Nanobody substitutions against a glutathione transferase

The target is a glutathione transferase from Aculeata: MPLNIHDIRHKIAAFHYEEDEKVKTAKRKAAEETLPFILERLDQQVKENDGYFYDGTLSWADLTFVALLDYLNFMYKSDLIENYENLKLLEKKVLLLPKIKNWIERRPVSEF

The starting nanobody, numbered sequentially along its chain: EVQLVESGGGLVQAGGSLRLSCVASGIILRFRMMAWYRQPPGNERDWVATIYRDDLEYADSVKGRFTVSRDNAKNTLYLQMNSLEPEDTATYYCWDVHLNIWGQGTLVTVSS

In silico complex, binder last:
Amino acid sequence: MPLNIHDIRHKIAAFHYEEDEKVKTAKRKAAEETLPFILERLDQQVKENDGYFYDGTLSWADLTFVALLDYLNFMYKSDLIENYENLKLLEKKVLLLPKIKNWIERRPVSEF
Amino acid sequence: EVQLVESGGGLVQAGGSLRLSCVASGIILRFRMMAWYRQPPGNERDWVATIYRDDLEYADSVKGRFTVSRDNAKNTLYLQMNSLEPEDTATYYCWDVHLNIWGQGTLVTVSS
Repeated sequence: MPLNIHDIRHKIAAFHYEEDEKVKTAKRKAAEETLPFILERLDQQVKENDGYFYDGTLSWADLTFVALLDYLNFMYKSDLIENYENLKLLEKKVLLLPKIKNWIERRPVSEF
Repeated sequence: EVQLVESGGGLVQAGGSLRLSCVASGIILRFRMMAWYRQPPGNERDWVATIYRDDLEYADSVKGRFTVSRDNAKNTLYLQMNSLEPEDTATYYCWDVHLNIWGQGTLVTVSS
């Protein structure tokens, strides 16, 4: 799994689980300032590798990213990849794979 | 809890039209790949259409007659079915690709 995905997850979780509303708002604002840098880098990486994170071909990194994205969007309460065309194309491509479609169909919802 | 609830089915004469609705709760439809499937009596579920953000795909058998749309304010997915034929008789389901969650289905019967 790309290390940058864990950074995104940590930044979102930091405010999502924060109970003090003033601290939560500050943490969310900090995440909103940092996440675009990370996401833009991931988007460029997919662009540079012919639509995948590594080596121009489908890998574990692609599958893991798409599997976590649904949970990340839920915690973020917004679409993390709305402005990142290469990441959106990657997500679409992965969700349409018959093999991944079967895996998603059998995956328990709460195992992220 | 995530729920998908289909409605709008019924009896219609050949050449007629129906609009099916799928109301979602617990998810934000705009962020997701969603699909319409149908199950003719005594047969397996057949793919009808898929929506991913603004991208729409249709099965050849319904292209030009059926239209998928989404109302983000109501968190509702629609299937507009025109020029209905007896072969369109089926129970229609909406399906959340990400979570592998189906609605209960709504029956459409097209009489000749």

Nothing here was measured: all structures and effects on binding are computed predictions.

Round 1. Does the R32F variant gain or lose predicted affinity relative to the starting design? Result: It loses a great deal. R32, in CDR1, forms a salt bridge with D70 on a target helix. Phenylalanine offers that carboxylate neither a charge nor a hydrogen bond donor, and the variant finds no reliable binding position. The site probably needs a polar partner for D70. The starting design remains the incumbent, the best so far.

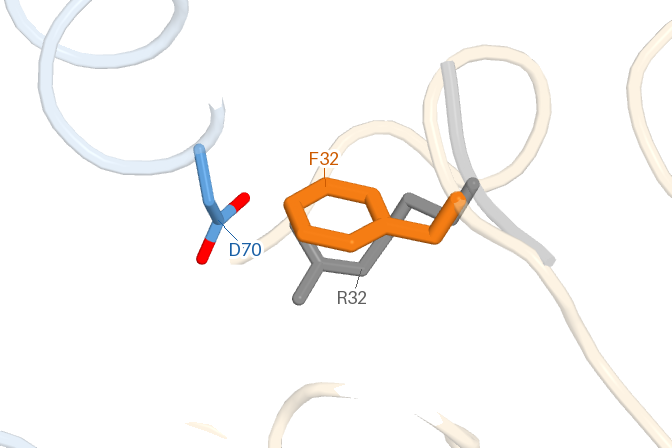
R32F near target D70, with the variant laid onto the earlier pose; the old side chain is gray, the new one orange and target residues blue. The close-ups each come from a single predicted structure, whose polar contacts are dashed; only those that persist from model to model count as bonds in the text.

Round 2. What happens to predicted affinity when R30G/H98N/L99R/N100D is introduced? Result: It holds about steady, and the incumbent stays. In CDR1, G30 gives up the salt bridge to target E82. In CDR3, N98 rests against target L95 as histidine did, R99 turns a faint contact with target D70 into a salt bridge, and D100 puts a negative charge near target E105. The binder shifts, bringing its V97 against target L95. Gains and losses may be cancelling.

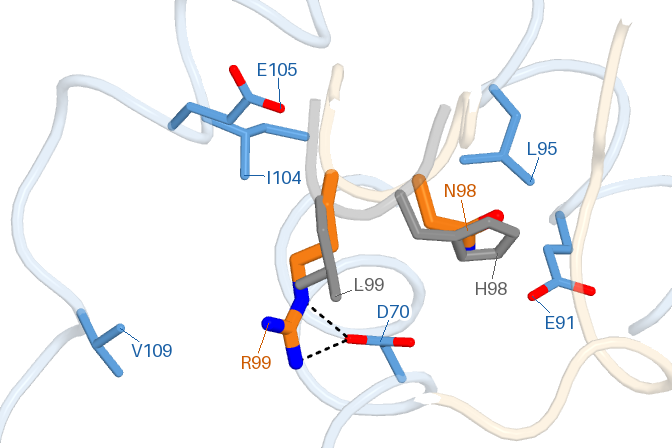
H98N and L99R, with target D70, L95 and E105 among the residues drawn.

Round 3. Does F31N/D55N raise predicted binding? Result: It doesn't; it lowers it sharply. F31 in CDR1 lies against the target's loop residues S78 and D79, while D55 in CDR2 pairs with the target's helical K92. The substitutions remove an aromatic surface and a negative charge together, and the model can no longer place the binder with certainty. Either could be responsible.

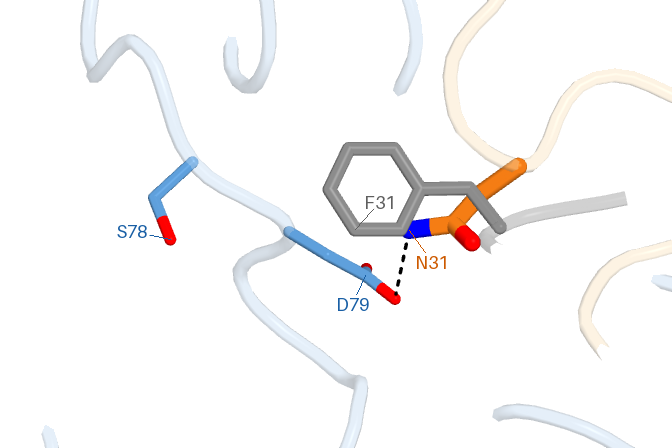
F31N beside target S78 and D79.

Round 4. Is R32I/R53Y/L99W/N100F expected to gain or lose affinity against the incumbent? Result: It loses heavily. The arginines being replaced form salt bridges, R32 with target D70 and R53, in CDR2, with target D79 and E91. Large aromatic groups also arrive in CDR3, near target D70 and E105. No dependable complex emerges. Greasy side chains plausibly suit these acidic surroundings poorly, though the blame cannot be divided.

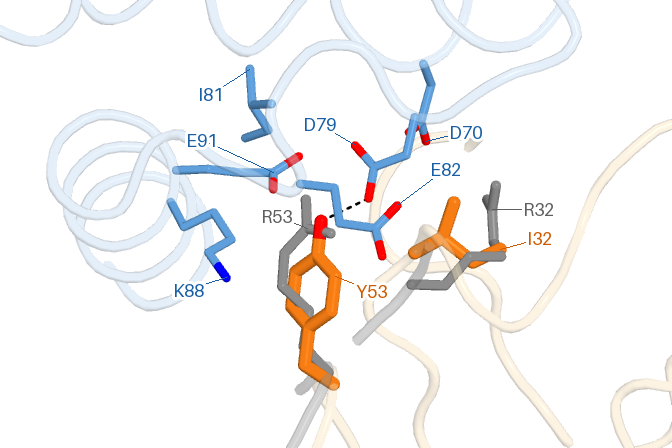
R53Y and R32I, with target residues including D70, D79 and E91.

Round 5. How does predicted affinity respond to D55Y/L99M? Result: It falls steeply. Tyrosine cannot reproduce the salt bridge from D55 to target K92, and methionine replaces a leucine that only grazes target D70. The binder's placement becomes uncertain. The lost charge is the likelier cause, but it is not tested alone here.

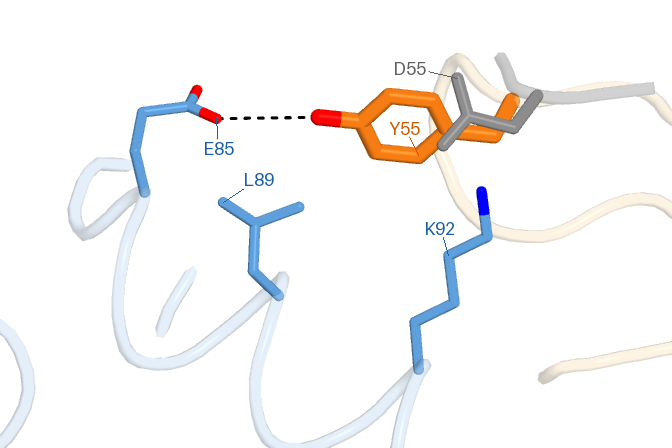
D55Y with target E85, L89 and K92.

Round 6. Does M33F/Y52E improve modelled binding? Result: It doesn't; it weakens it greatly. M33 in CDR1 nestles against target K92, L95 and L96. Y52 in CDR2 lies on target E91 and K92 and hydrogen bonds to E91 and the backbone of K88. The variant has no convincing pose. A rigid ring may fit poorly where methionine flexes, and glutamate would bring a like charge toward target E91.

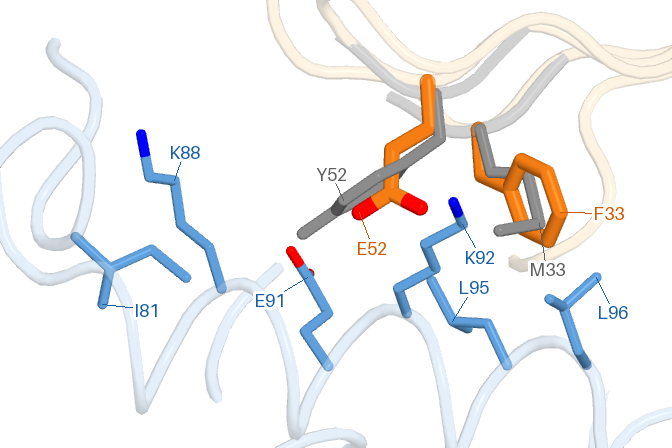
Y52E and M33F, laid onto the earlier pose, with target K88, E91, K92, L95 and L96.

Round 7. Does the L99R variant gain or lose predicted affinity? Result: It gains, and becomes the incumbent. Where leucine scarcely reaches target D70, arginine forms a salt bridge with it and also leans on target F112. Binder V97 settles against target L95. A long, positive side chain appears well matched to this acid, which suggests that the other substitutions in round 2 together offset its benefit.

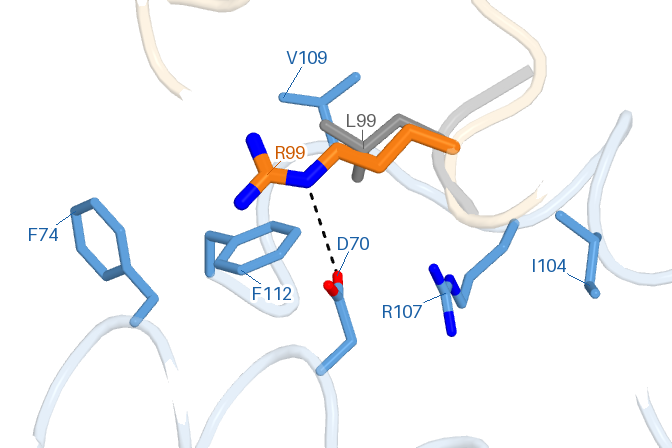
L99R among target residues including D70, F74 and F112.

Round 8. What becomes of predicted affinity with R53Y/R99L? Result: It falls. Y53 hydrogen bonds to target D79 and lies against D79, E82 and K88, but lacks arginine's salt bridges to D79 and E91. L99 gives up the bridge to target D70. Elsewhere, binder Y52 gains contact with target K88 and binder E57 pairs with target K92, without making up the difference. Undoing round 7 could explain the loss by itself, so the cost of R53Y is unclear.

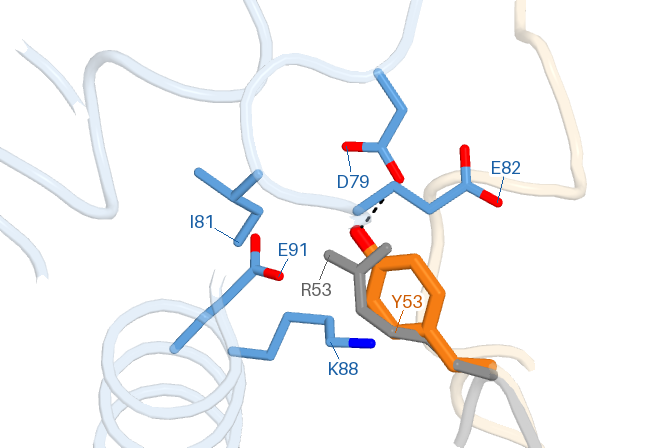
R53Y with target D79, I81, E82, K88 and E91.

Round 9. Does V97M/R99I strengthen predicted binding? Result: It doesn't; it lowers it sharply. Isoleucine cannot keep R99's salt bridge to target D70, and methionine lengthens the side chain facing target L95. The model settles on no clear arrangement. Since the starting design docks with leucine at 99, the missing charge alone seems insufficient, and the shape of either new side chain may matter.

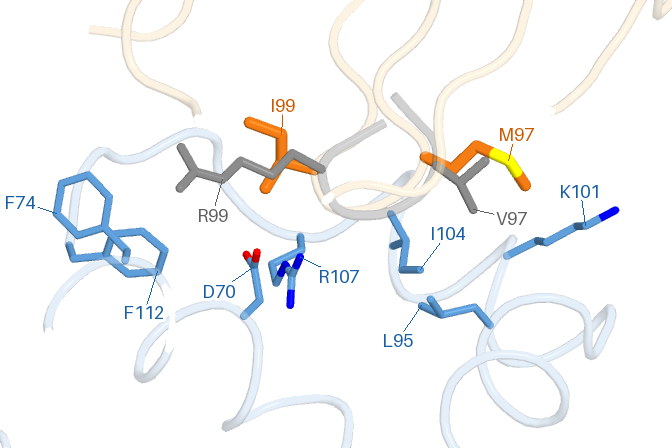
R99I and V97M, with target D70, L95 and F112 among the residues drawn.

Round 10. Is R30G/F31W predicted to gain or lose affinity? Result: It gains, and is the new incumbent. W31 keeps phenylalanine's contacts with target S78 and D79 and extends to N73 on the neighbouring helix. G30 has no lasting contact with the target, so the bridge to target E82 is evidently dispensable here. The broader ring is a plausible source of the gain, although glycine's flexibility may also help.

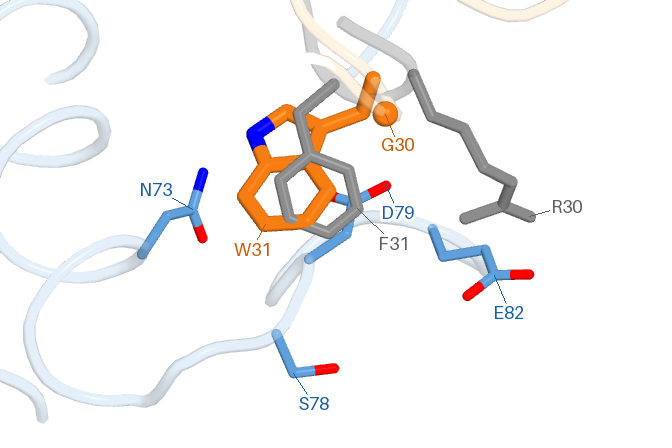
F31W and R30G with target N73, S78, D79 and E82.

Round 11. What happens to modelled affinity when G26R/I28L/V97T/N100D is introduced? Result: It drops a long way. In CDR1, R26 only brushes target F74, as glycine did, and L28 loses isoleucine's contact with target K77. In CDR3, the more polar T97 nearly loses touch with target L95, while D100 presses against the like-charged target E105. Thinner packing and repulsion may add up; N100D was also part of the neutral round 2, so it need not be the main cause.

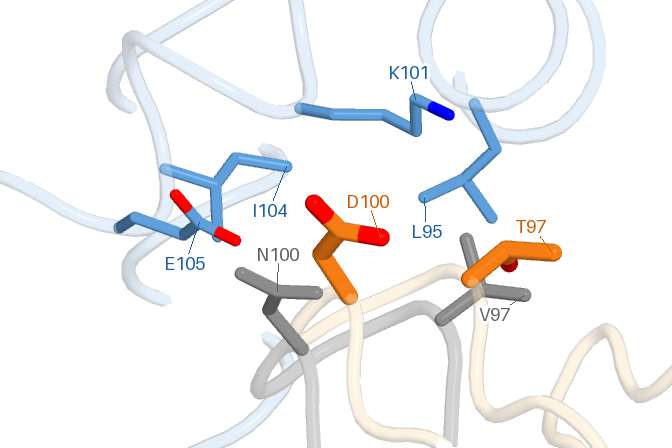
N100D and V97T with target L95, K101, I104 and E105.

Round 12. Does R32H/M33L/V97R/H98Q raise predicted binding? Result: It does, and this variant takes over as incumbent. H32 replaces the salt bridge to target D70 with a hydrogen bond, which the phenylalanine of round 1 could not supply. L33 stays on target L95 and L96 but leaves K92, and Q98 keeps histidine's contact with L95. R97 both lies against target L95 and hydrogen bonds to its backbone, using its hydrocarbon stem as well as its polar tip. This round cannot apportion the credit.

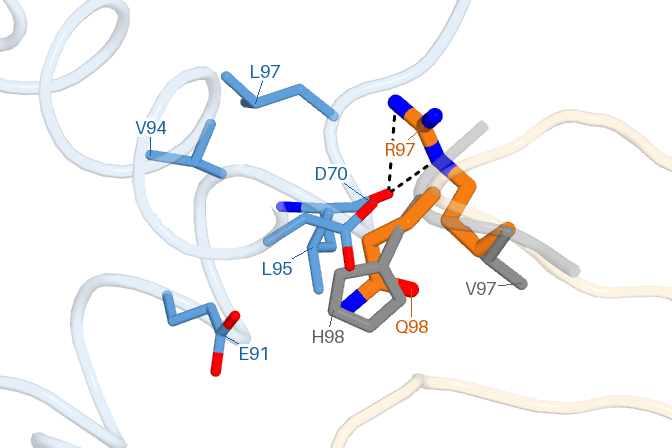
V97R and H98Q, with target V94, L95 and L97 among the residues drawn.

Round 13. Does the D55Q variant gain or lose predicted affinity relative to the incumbent? Result: It loses a great deal. Glutamine is polar but neutral, so the salt bridge to target K92 cannot form, and no reliable pose is found. This lone substitution points to the short, negative side chain as an anchor, consistent with rounds 3 and 5.

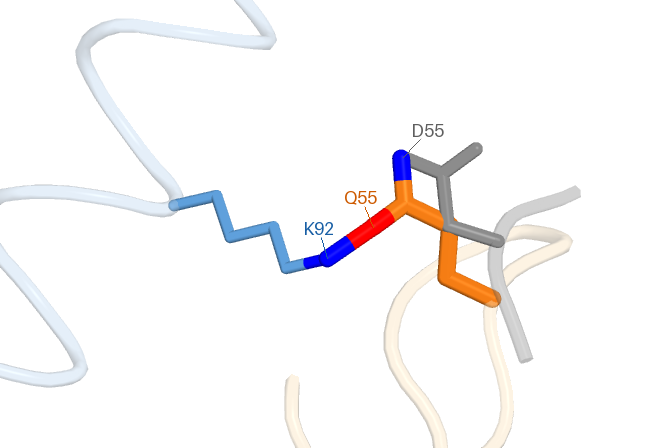
D55Q beside target K92.

Round 14. Where does predicted affinity go with D55N/N100Y? Result: It falls steeply. Asparagine keeps roughly aspartate's size but has no charge for target K92. Tyrosine adds bulk at position 100, which is only marginally in contact with target E105. The binder again lacks a well-defined position. Every loss of D55 has ended this way, suggesting that charge matters, though N100Y may contribute.

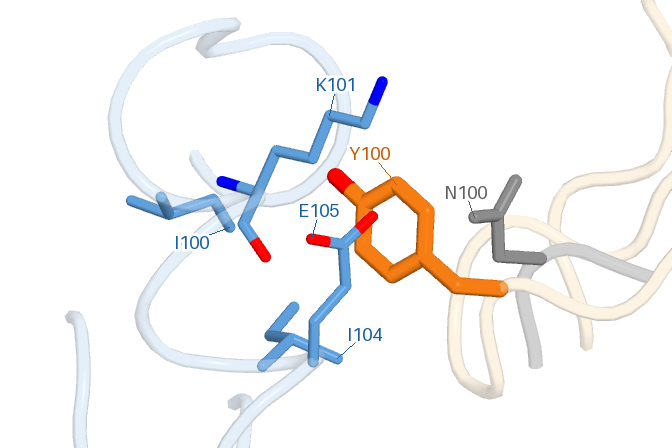
N100Y with target I100, K101, I104 and E105.

Round 15. Does Y52F/R53Q/Q98D/R99L improve predicted binding? Result: It doesn't; it weakens it greatly. F52 lacks the hydroxyl for hydrogen bonding to target K88 and E91. Q53 and L99 forfeit the salt bridges to target D79, E91 and D70, and D98 sets a charge where glutamine meets the hydrophobic target L95. With so much removed at once, the failure to find a credible complex cannot be traced to one substitution.

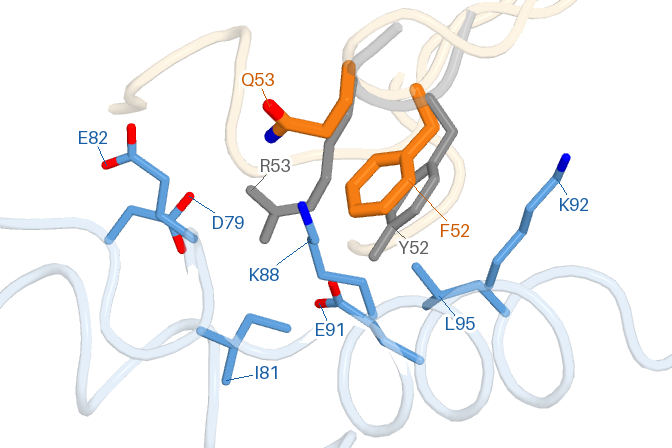
Y52F and R53Q, laid onto the earlier pose, with target residues including D79, K88, E91 and K92.

Round 16. Is R97V expected to gain or lose affinity? Result: It loses heavily. Valine cannot make arginine's hydrogen bond to the backbone of target L95, and it only skims target L95 and I104. This isolates R97 as important in the incumbent. Valine served in earlier designs, so the size of the loss probably depends on the other substitutions from round 12.

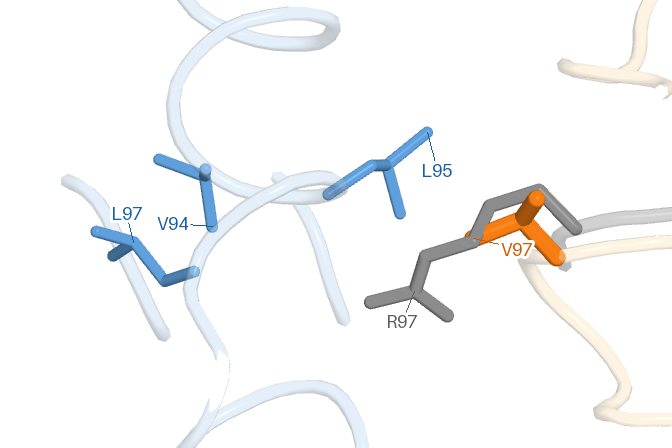
R97V with target V94, L95 and L97.

Round 17. What happens to predicted affinity when R99H/N100M is introduced? Result: It drops sharply. Histidine, shorter and mostly uncharged, hardly reaches target D70, so the salt bridge disappears. M100 makes no persistent contact, where asparagine had little to begin with. The lost bridge is the more likely explanation, in keeping with round 7.

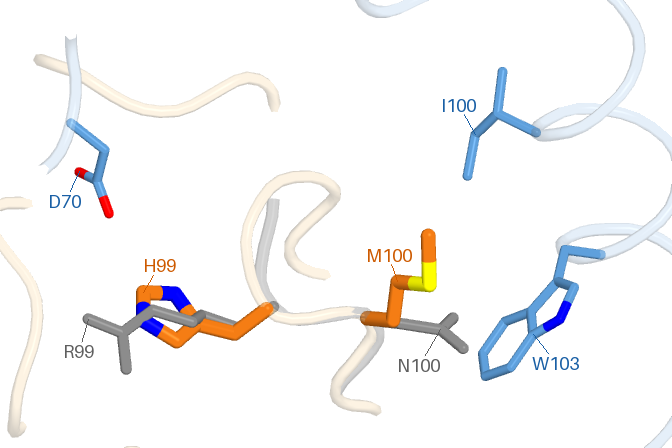
N100M and R99H, with the old binder laid onto the new pose, beside target D70, I100 and W103.

Round 18. Does W31F/R97V raise modelled binding? Result: It doesn't; it lowers it greatly. F31 still covers target S78 and D79 but no longer reaches N73, and V97 loses the backbone hydrogen bond and most of the contact with target L95. The binder shifts, and its W95 meets target I104. R97V alone causes a large loss, so this round says little about tryptophan's own worth.

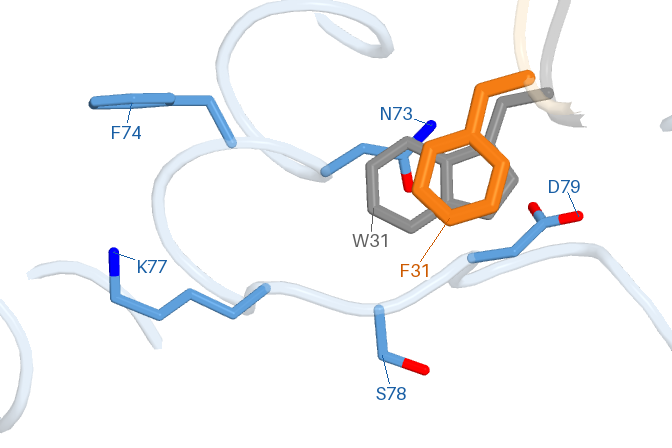
W31F with target N73, F74, K77, S78 and D79.

The best design overall comes from round 12 and carries R30G/F31W/R32H/M33L/V97R/H98Q/L99R. It is predicted to bind far better than the starting design, with a confidently modelled interface.

Its sequence is: EVQLVESGGGLVQAGGSLRLSCVASGIILGWHLMAWYRQPPGNERDWVATIYRDDLEYADSVKGRFTVSRDNAKNTLYLQMNSLEPEDTATYYCWDRQRNIWGQGTLVTVSS

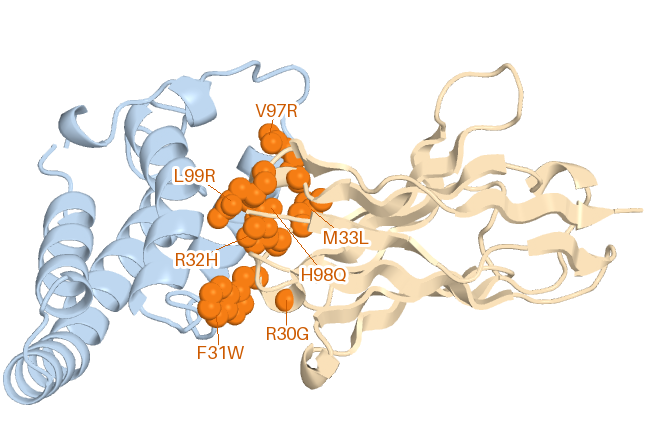
The whole final complex, with the target pale blue, the binder pale orange and side chains that differ from the start as orange spheres.

What does this target want from a binder? The predictions favor charged and polar anchors around a small hydrophobic patch. The best-supported binder positions, each tested alone, are aspartate at 55 for target K92, arginine at 97 for the side chain and backbone of target L95, and arginine at 99 for target D70. Position 32 also faces D70 and appears to need a hydrogen bond donor, either arginine or, in the final setting, histidine.

With less direct evidence, the predictions favor a broad aromatic at binder position 31 across target N73, S78 and D79, and an aliphatic side chain at 33 on target L95 and L96. They also support keeping tyrosine at 52 against target K88, E91 and K92, arginine at 53 between target D79 and E91, and a neutral polar residue at 98 beside target L95. Position 30 can do without its charge.

The predictions argue against neutralizing binder D55, shortening R97 to valine in the final design, or putting hydrophobic side chains in place of the polar partners of target D70. No variant with an acid or a bulky residue at binder position 100, near target E105, is predicted to improve, although those substitutions always came with others.